# Designing a nanobody against a fungal Ecp2 effector domain

An arginine stands on a helix of the Ecp2 effector protein domain-containing protein from Botryosphaeriaceae, in a site it shares with several aspartates and a strand rich in alanine and isoleucine. This protein, possibly represented here by one domain, is the target, and the binder is a 115-residue nanobody.

Target sequence: MKFFSSAITAAVFGLTVSSAVAAPTNSDASLDIEKRVDCVANAAIIRKWSEDALTRYRVAFSITRQDIDSDTFGQSCSEFGGDAITRCSAINNNIACYHSAADQSWVVDNNQVAGVGDSVEDCVIAAFRDKLASKWGCHV

Starting nanobody: QVQLQESGGGLVQAGGSLRLSCAASGSVSSNSMWTWYRQAPGKQREWVATMLSDGKTFYASSVEGRFTLSRDNAKNTVYLQMNSLKPEDTAVYYCNLYSDSGHYWGQGTQVTVSS

Computed backbone of the complex, before any changes:
């Protein structure tokens, strides 16, 4: 009975399906589903410049939930790239992650081969946004 | 479900101005993020401008100082004011929206700048 009311909220204890597992095993990853209902994961190009045969991008990334420590959230940068590099025909080169005071955001600076077009970077960013959403129980 | 409708494209002489609009149908949260891309014939799509969910705006260097993003939340609409237009700005301009209900693209609006 109680579960049916809670089951509408999907609380089969394991229906905290945003509970991805032990890998995000920081105590925060144990799934406050109610706080995740209106969380959105964002990532987008905010700067672009040339470096010889490469194009360098600054990608801002964020989530809208406010209960996560900023430095802990910034570690999410490790999700950038990965299997998306091959799938997007991208490169994973000279990655730099930091909180940018000028942009007032966590950013990941990264390169792509000059001339492949911004859509290659956008493909990698879309995958990164999906990973952020999964990690923090947010929507994309 | 959201659909995006772009408008405001057209033919303009170099040095002129246009304002593009991108209106979202349906519910769009204030936490949404808006992007403009453009694609000229025979070229790859390129990033033009981004508005983050907190309203901060960023521009590609080729348009910075000439293009301005703004937003009207009551109308669920974003605008790209394009001033001092150049022939190299000729392209189809695409609006892109990231919202809590999904990721959406417009169909594009043609901008043609003649010399």
């Amino acid at each position: 009975m109680k579960f049916f009311s809670s089951a509408i909220t999907a609380a089969v204890f394991g229906l905290t399906v945003s509970s991805a597992v032990a890998a995000p095993t920081n105590s925060d990853a144990s799934l406050d589903i109610e706080k995740r209902v209106d969380c959105v994961a964002n990532a987008a190009i905010i700067r672009k410049w040339s470096e010889d045969a490469l194009t360098r991008y600054r990608v801002a990334f964020s989530i809208t939930r406010q209960d996560i420590d900023s430095d802990t959230f910034g570690q999410s940068c490790s999700e950038f790239g990965g299997d998306a590099i091959t799938r997007c025909s991208a490169i994973n080169n000279n990655i730099a992650c930091y909180h940018s005071a000028a942009d007032q955001s966590w950013v990941v600076d990264n390169n792509q081969v000059a001339g492949v077009g911004d859509s290659v970077e956008d493909c990698v960013i879309a995958a990164f946004r999906d990973k952020l959403a999964s990690k923090w129980g947010c929507h994309v | 479900q959201v659909q995006l409708q772009e408008s405001g494209g057209g033919l303009v002489q170099a040095g002129g101005s246009l304002r593009l609009s991108c209106a979202a149908s349906g519910s769009v949260s204030s936490n949404s993020m808006w992007t403009w891309y453009r694609q000229a014939p025979g070229k790859q799509r390129e990033w033009v401008a981004t508005m983050l969910s907190d309203g901060k705006t960023f521009y590609a260097s080729s348009v910075e100082g000439r293009f301005t993003l703004s937003r009207d939340n009551a109308k669920n609409t974003v605008y790209l004011q394009m001033n001092s237009l150049k022939p190299e700005d000729t392209a189809v301009y695409y609006c892109n929206l990231y919202s809590d209900s999904g990721h959406y693209w417009g169909q594009g609006t043609q901008v043609t700048v003649s010399s």

Every structure and outcome here is a computed prediction, not a laboratory measurement. Residues are numbered sequentially along each chain, not by an antibody scheme. Mutations are always in the binder, and each design is compared with its parent, the best design so far.

At the start, the binder's framework W47 lies across target residues I45 to K48, with CDR2 beside it on target I46. Binder Y37 hydrogen-bonds to target D122, and binder Y98 to that helical arginine, R129.

1. Does M33->F, in CDR1, enhance predicted binding? Yes, it does. The methionine touches target N42, while the phenylalanine also covers A43 and A44. A flat ring probably suits the surface these small residues leave open. Binder K56 loses its hydrogen bond to the backbone of target D103, but the design still becomes the parent.

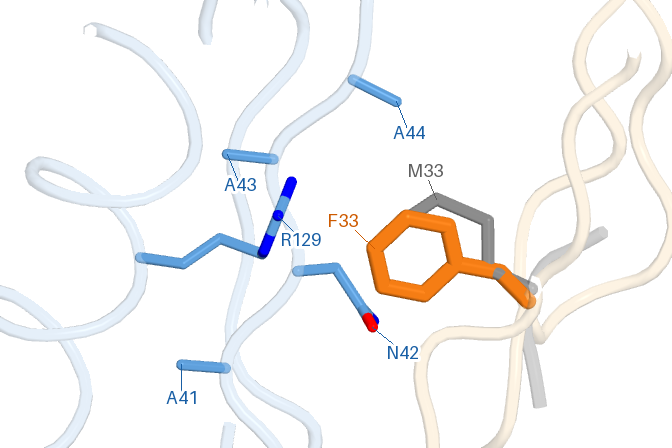
M33->F beside target N42, A43 and A44, with the old side chain gray, the new one orange and target residues blue. Only one of the repeated predictions is pictured each time, with dashes for its possible hydrogen bonds; a bond that most other predictions lack is treated as absent in the text.

2. Would F33->D with F58->L, in CDR2, disrupt modelled binding? Yes, severely, and no reliable complex emerges. In the parent, F33 covers target N42 to A44 and F58 rests against target I46 and D103. Both rings go at once, so the loss cannot be assigned to either.

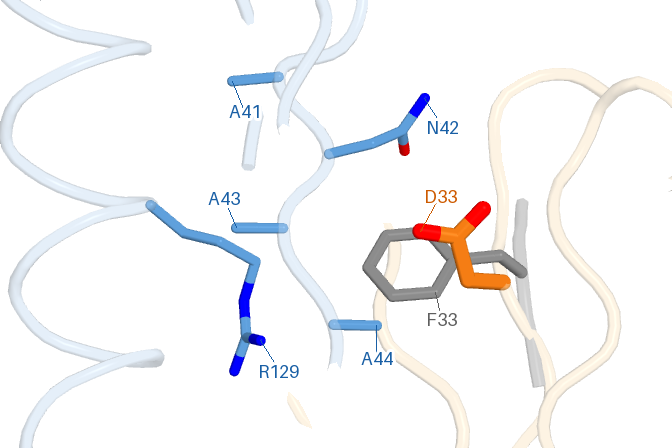
F33->D overlaid on the parent's pose, near target N42, A43 and A44.

3. Do T50->R in CDR2 and Y98->W in CDR3 weaken the predicted interaction? Yes, greatly, leaving the binder's placement uncertain. T50 hydrogen-bonds to the backbone of target I45, and Y98 to target R129. Each mutation swaps a hydroxyl-bearing residue for a bulkier one, and either could be responsible.

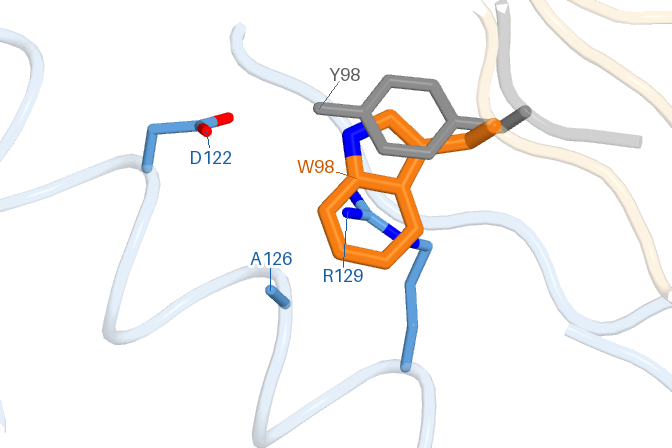
Y98->W overlaid on the parent's pose, near target D122, A126 and R129.

4. Does the F33->S design gain or lose predicted affinity? It loses a great deal, and the model finds no convincing way to dock it. Serine is presumably too small and polar to replace the ring over target N42, A43 and A44. The parent is kept.

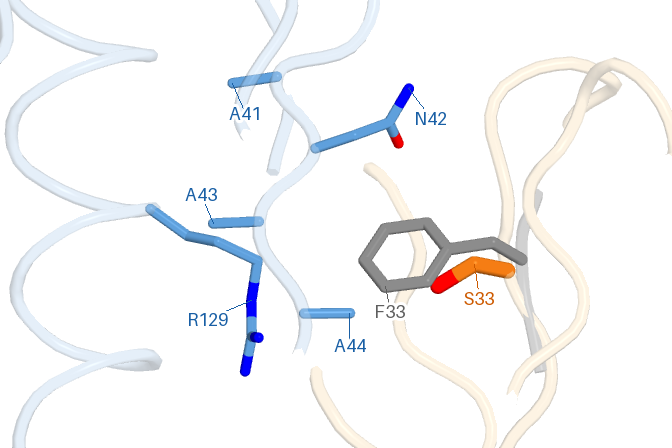
F33->S overlaid on the parent's pose, near target N42, A43 and A44.

5. What happens to computed binding with N31->F in CDR1 and F58->G? It gets much weaker, with no dependable binding mode. The parent's N31 touches target T64, and its F58 meets target I46 and D103. Added bulk may crowd the first spot and glycine would empty the second, but this design cannot separate those effects.

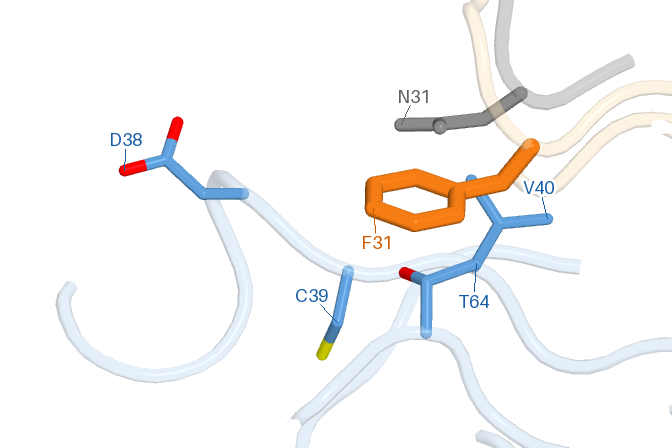
N31->F overlaid on the parent's pose, near target D38, V40 and T64.

6. Does F58->I enhance predicted binding? No, it reduces it sharply, and the docking becomes unreliable. Isoleucine is hydrophobic too, but it branches close to the backbone and has no flat face. The contact with target I46 and D103 therefore seems to need the ring's shape and reach.

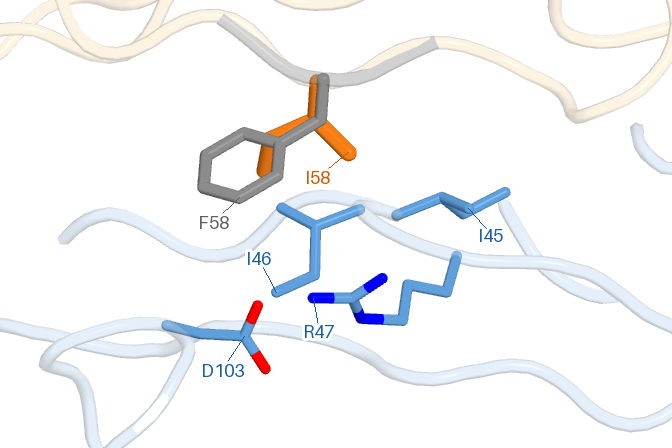
F58->I overlaid on the parent's pose, near target I46, R47 and D103.

7. Would F33->V disrupt modelled binding? Yes, badly, and no trustworthy complex forms. Valine keeps the position nonpolar but is probably too short to span target N42 to A44. Together with serine, it suggests that size and shape matter here as well as polarity.

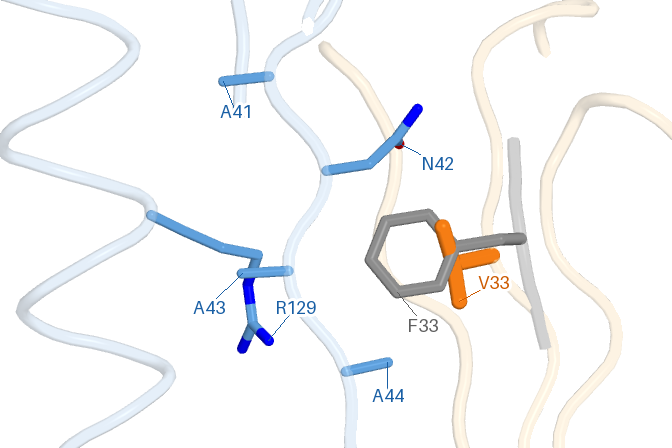
F33->V overlaid on the parent's pose, near target N42, A43 and A44.

8. Does Y98->W alone weaken the predicted interaction? Yes, considerably. Tryptophan still leans on target R129 and also reaches A126, but the hydrogen bond to R129 is gone and the binder sits differently. The missing hydroxyl, the larger ring or both may be the cause. This mutation could account for the loss in design 3 without any help from T50->R.

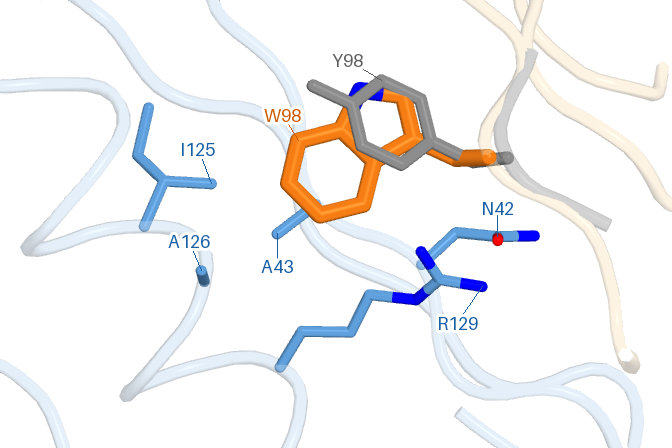
Y98->W near target I125, A126 and R129, with the parent overlaid on the new pose.

9. Is N31->I expected to gain or lose affinity? It loses heavily. The asparagine touches target T64, whereas the isoleucine finds no lasting partner and the binder docks in another way. A small polar side chain appears to fit this spot better than a hydrophobic one.

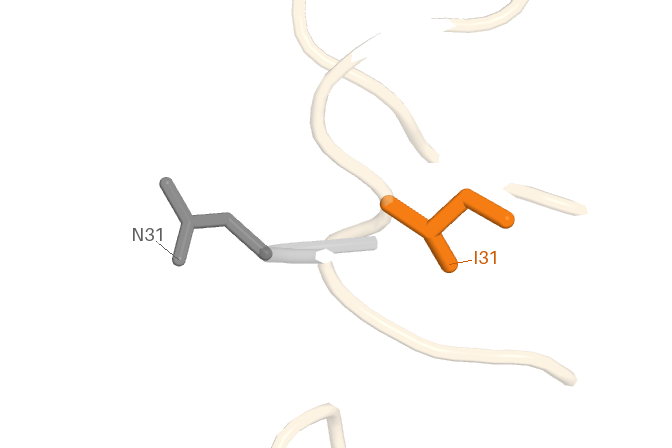
N31->I, with the parent overlaid on the new pose and no target residue near enough to draw.

10. What happens to predicted binding with Y59->N, in CDR2? It is roughly unchanged. Neither residue holds a consistent contact with the target, which may explain the tolerance. A backbone hydrogen bond between binder R45 and target D118 disappears at little apparent cost, and the parent stays.

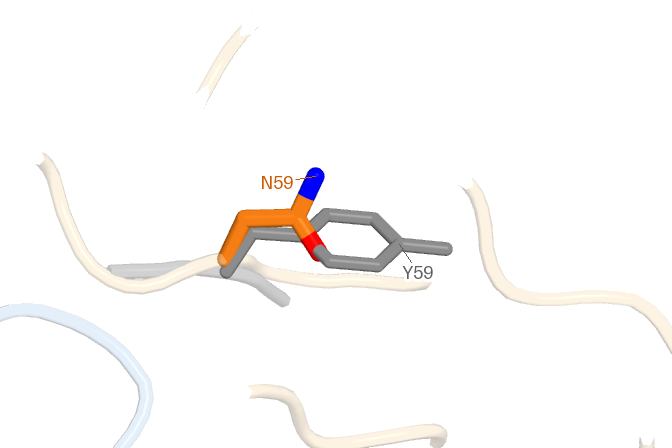
Y59->N, with no target residue near enough to draw.

11. Does T50->M enhance computed binding? No, it reduces it drastically, and the model cannot place the binder with confidence. Methionine lacks the hydroxyl that threonine offers to the backbone of target I45, and it takes more room. Since the arginine design also fares poorly, this position probably calls for a short hydrogen-bonding side chain.

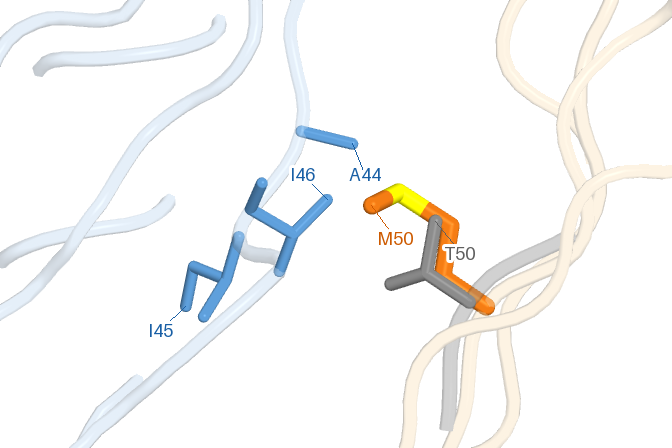
T50->M overlaid on the parent's pose, near target A44, I45 and I46.

12. Would S101->F, in CDR3, disrupt predicted binding? No, it enhances it, and this design becomes the parent. The binder settles into an altered position, but neither the serine nor the phenylalanine stays in touch with the target. The contacts do not explain the gain.

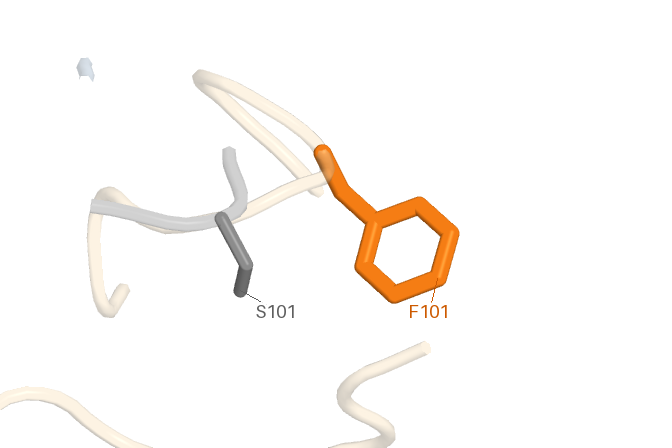
S101->F, with the parent overlaid on the new pose and no target residue near enough to draw.

13. Does the reversal F33->M weaken the modelled interaction? Yes, by a wide margin, leaving no credible complex. In this parent, F33 covers target N42 to A44 and hydrogen-bonds to N42 through its own backbone. Methionine is tolerated in the starting design, but its flexible chain may anchor the present arrangement less well than a rigid ring.

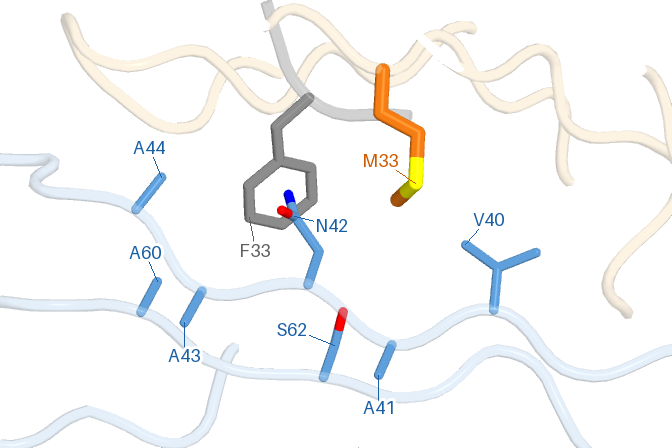
F33->M near target N42, A43, A44, A60 and S62.

14. Does D54->S, in CDR2, gain or lose predicted affinity? It gains, and is carried forward. Neither side chain engages the target consistently, but the binder moves. Its Q44 now hydrogen-bonds to the backbone of target V116 and G117, and its W47 to the backbone of target I45. Removing a negative charge may help near an aspartate-rich site, though any such effect is indirect.

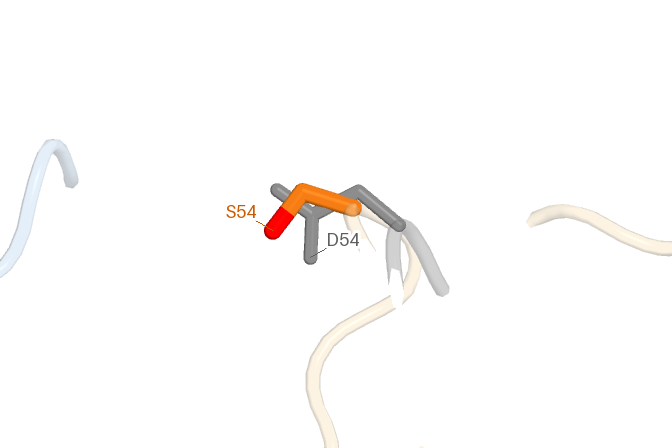
D54->S, with no target residue near enough to draw.

15. What happens to predicted binding with D100->E and H103->R, both in CDR3? It improves, and the design becomes the parent. Binder D100 touches target V40 and shares a backbone hydrogen bond with V140, whereas E100 touches V37 and bonds through its backbone to R129. Binder H103 only grazes target D122 and R129, while the longer, positively charged R103 forms a salt bridge with D122. Elsewhere, binder F33 gains target F61 and S62, and binder Y98 hydrogen-bonds to the backbone of target A43. Both lose touch with A44, and binder Q44 gives up its bond to target G117. The salt bridge is a plausible source of the gain, but neither mutation is tested alone.

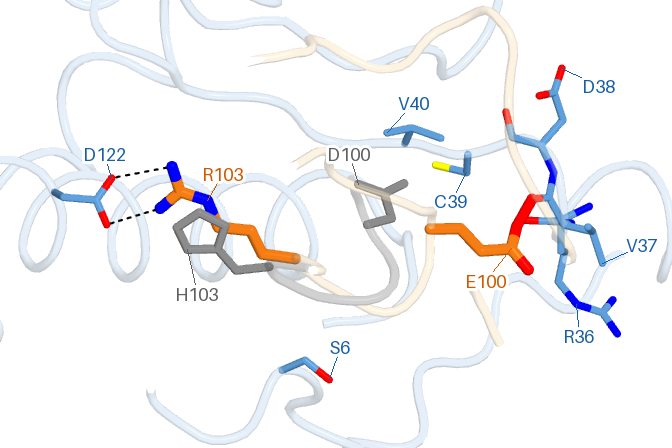
D100->E and H103->R near target V37, V40 and D122, with the parent overlaid on the new pose.

16. Does E100->I enhance modelled binding? No, it is about the same. Isoleucine trades the glutamate's contacts with target V37 and R129 for contacts with D38 and H139. Binder S99 loses its backbone hydrogen bond to R129, while binder Y98 picks up target N42. Position 100 apparently does not need a negative charge, and the parent keeps E100.

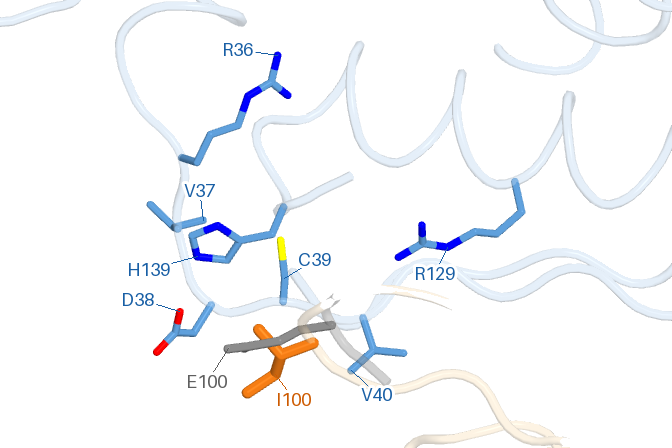
E100->I near target V37, D38, R129 and H139.

17. Would F33->D with F58->M disrupt predicted binding? Yes, profoundly, with no secure docking. The parent's F33 now lies against target N42, A60, F61 and S62, and its F58 against target I46 and D103. The blame cannot be divided, but the result agrees with the single mutations that remove either ring.

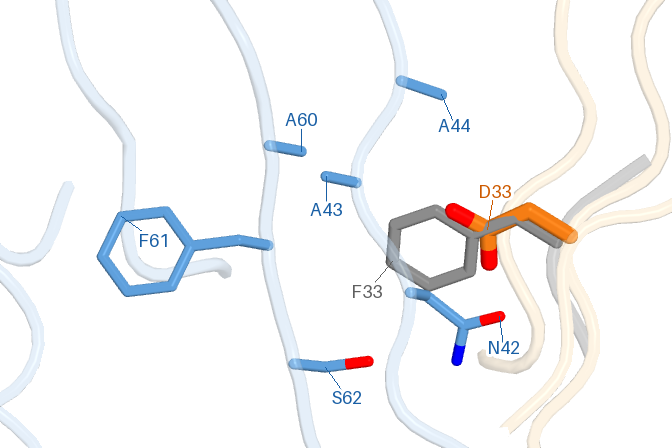
F33->D overlaid on the parent's pose, near target N42, A60, F61 and S62.

18. Does T35->M, in CDR1, weaken the computed interaction? No, it is essentially unaffected. Threonine merely brushes target A44, whereas methionine rests against it, and binder F33 regains that contact too. However, binder R45 loses its salt bridge with target D122. The changes may cancel, and the parent is retained.

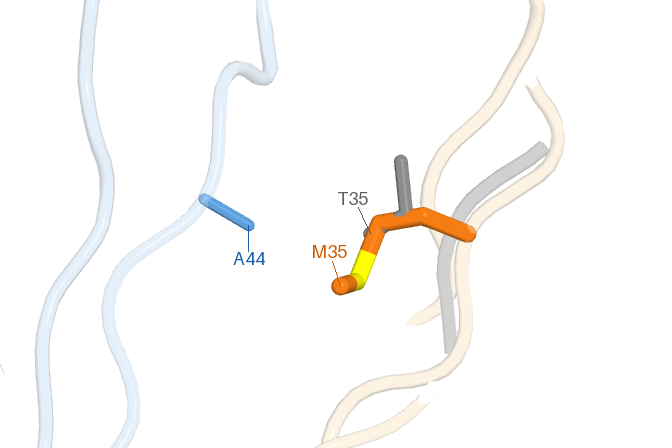
T35->M beside target A44.

The best design overall is design 15, which carries M33->F, D54->S, D100->E, S101->F and H103->R. It is predicted to bind far better than the starting nanobody, and its interface is modelled with confidence.

Final sequence: QVQLQESGGGLVQAGGSLRLSCAASGSVSSNSFWTWYRQAPGKQREWVATMLSSGKTFYASSVEGRFTLSRDNAKNTVYLQMNSLKPEDTAVYYCNLYSEFGRYWGQGTQVTVSS

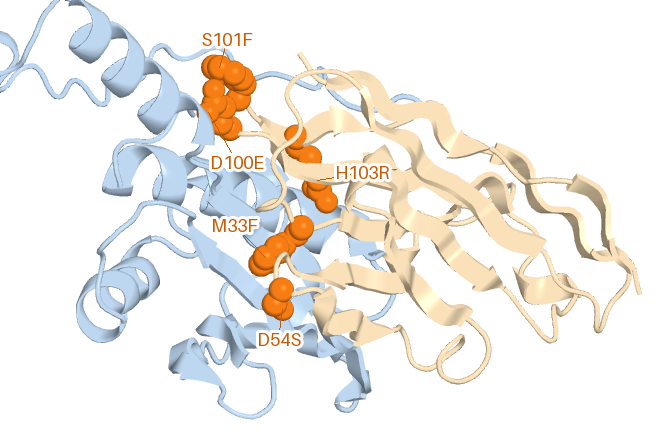
The final complex, with the target pale blue, the binder pale orange and side chains that differ from the start shown as orange spheres.

Along the target's strands, the predictions favor aromatic rings flanking a small hydroxyl: binder F33 over N42 and A60 to S62, F58 against I46 and D103, and T50 bonded to the backbone of I45. Binder W47 also lies along I45 to K48, though it is never mutated. Position 31 favors asparagine, which in the final model hydrogen-bonds to target D38 and N42.

On the helix, the predictions favor tyrosine at binder position 98, against target R129, and hydrogen-bond donors and positive charge around target D122, supplied by binder Y37, R45 and R103. Serine at 54 and phenylalanine at 101, which ends up against target H139, are favored for less clear reasons. Positions 35, 59 and 100 tolerate some change. The predictions argue against giving up the ring at 33 or 58, lengthening the side chain at 50, making 31 hydrophobic or enlarging 98 to tryptophan.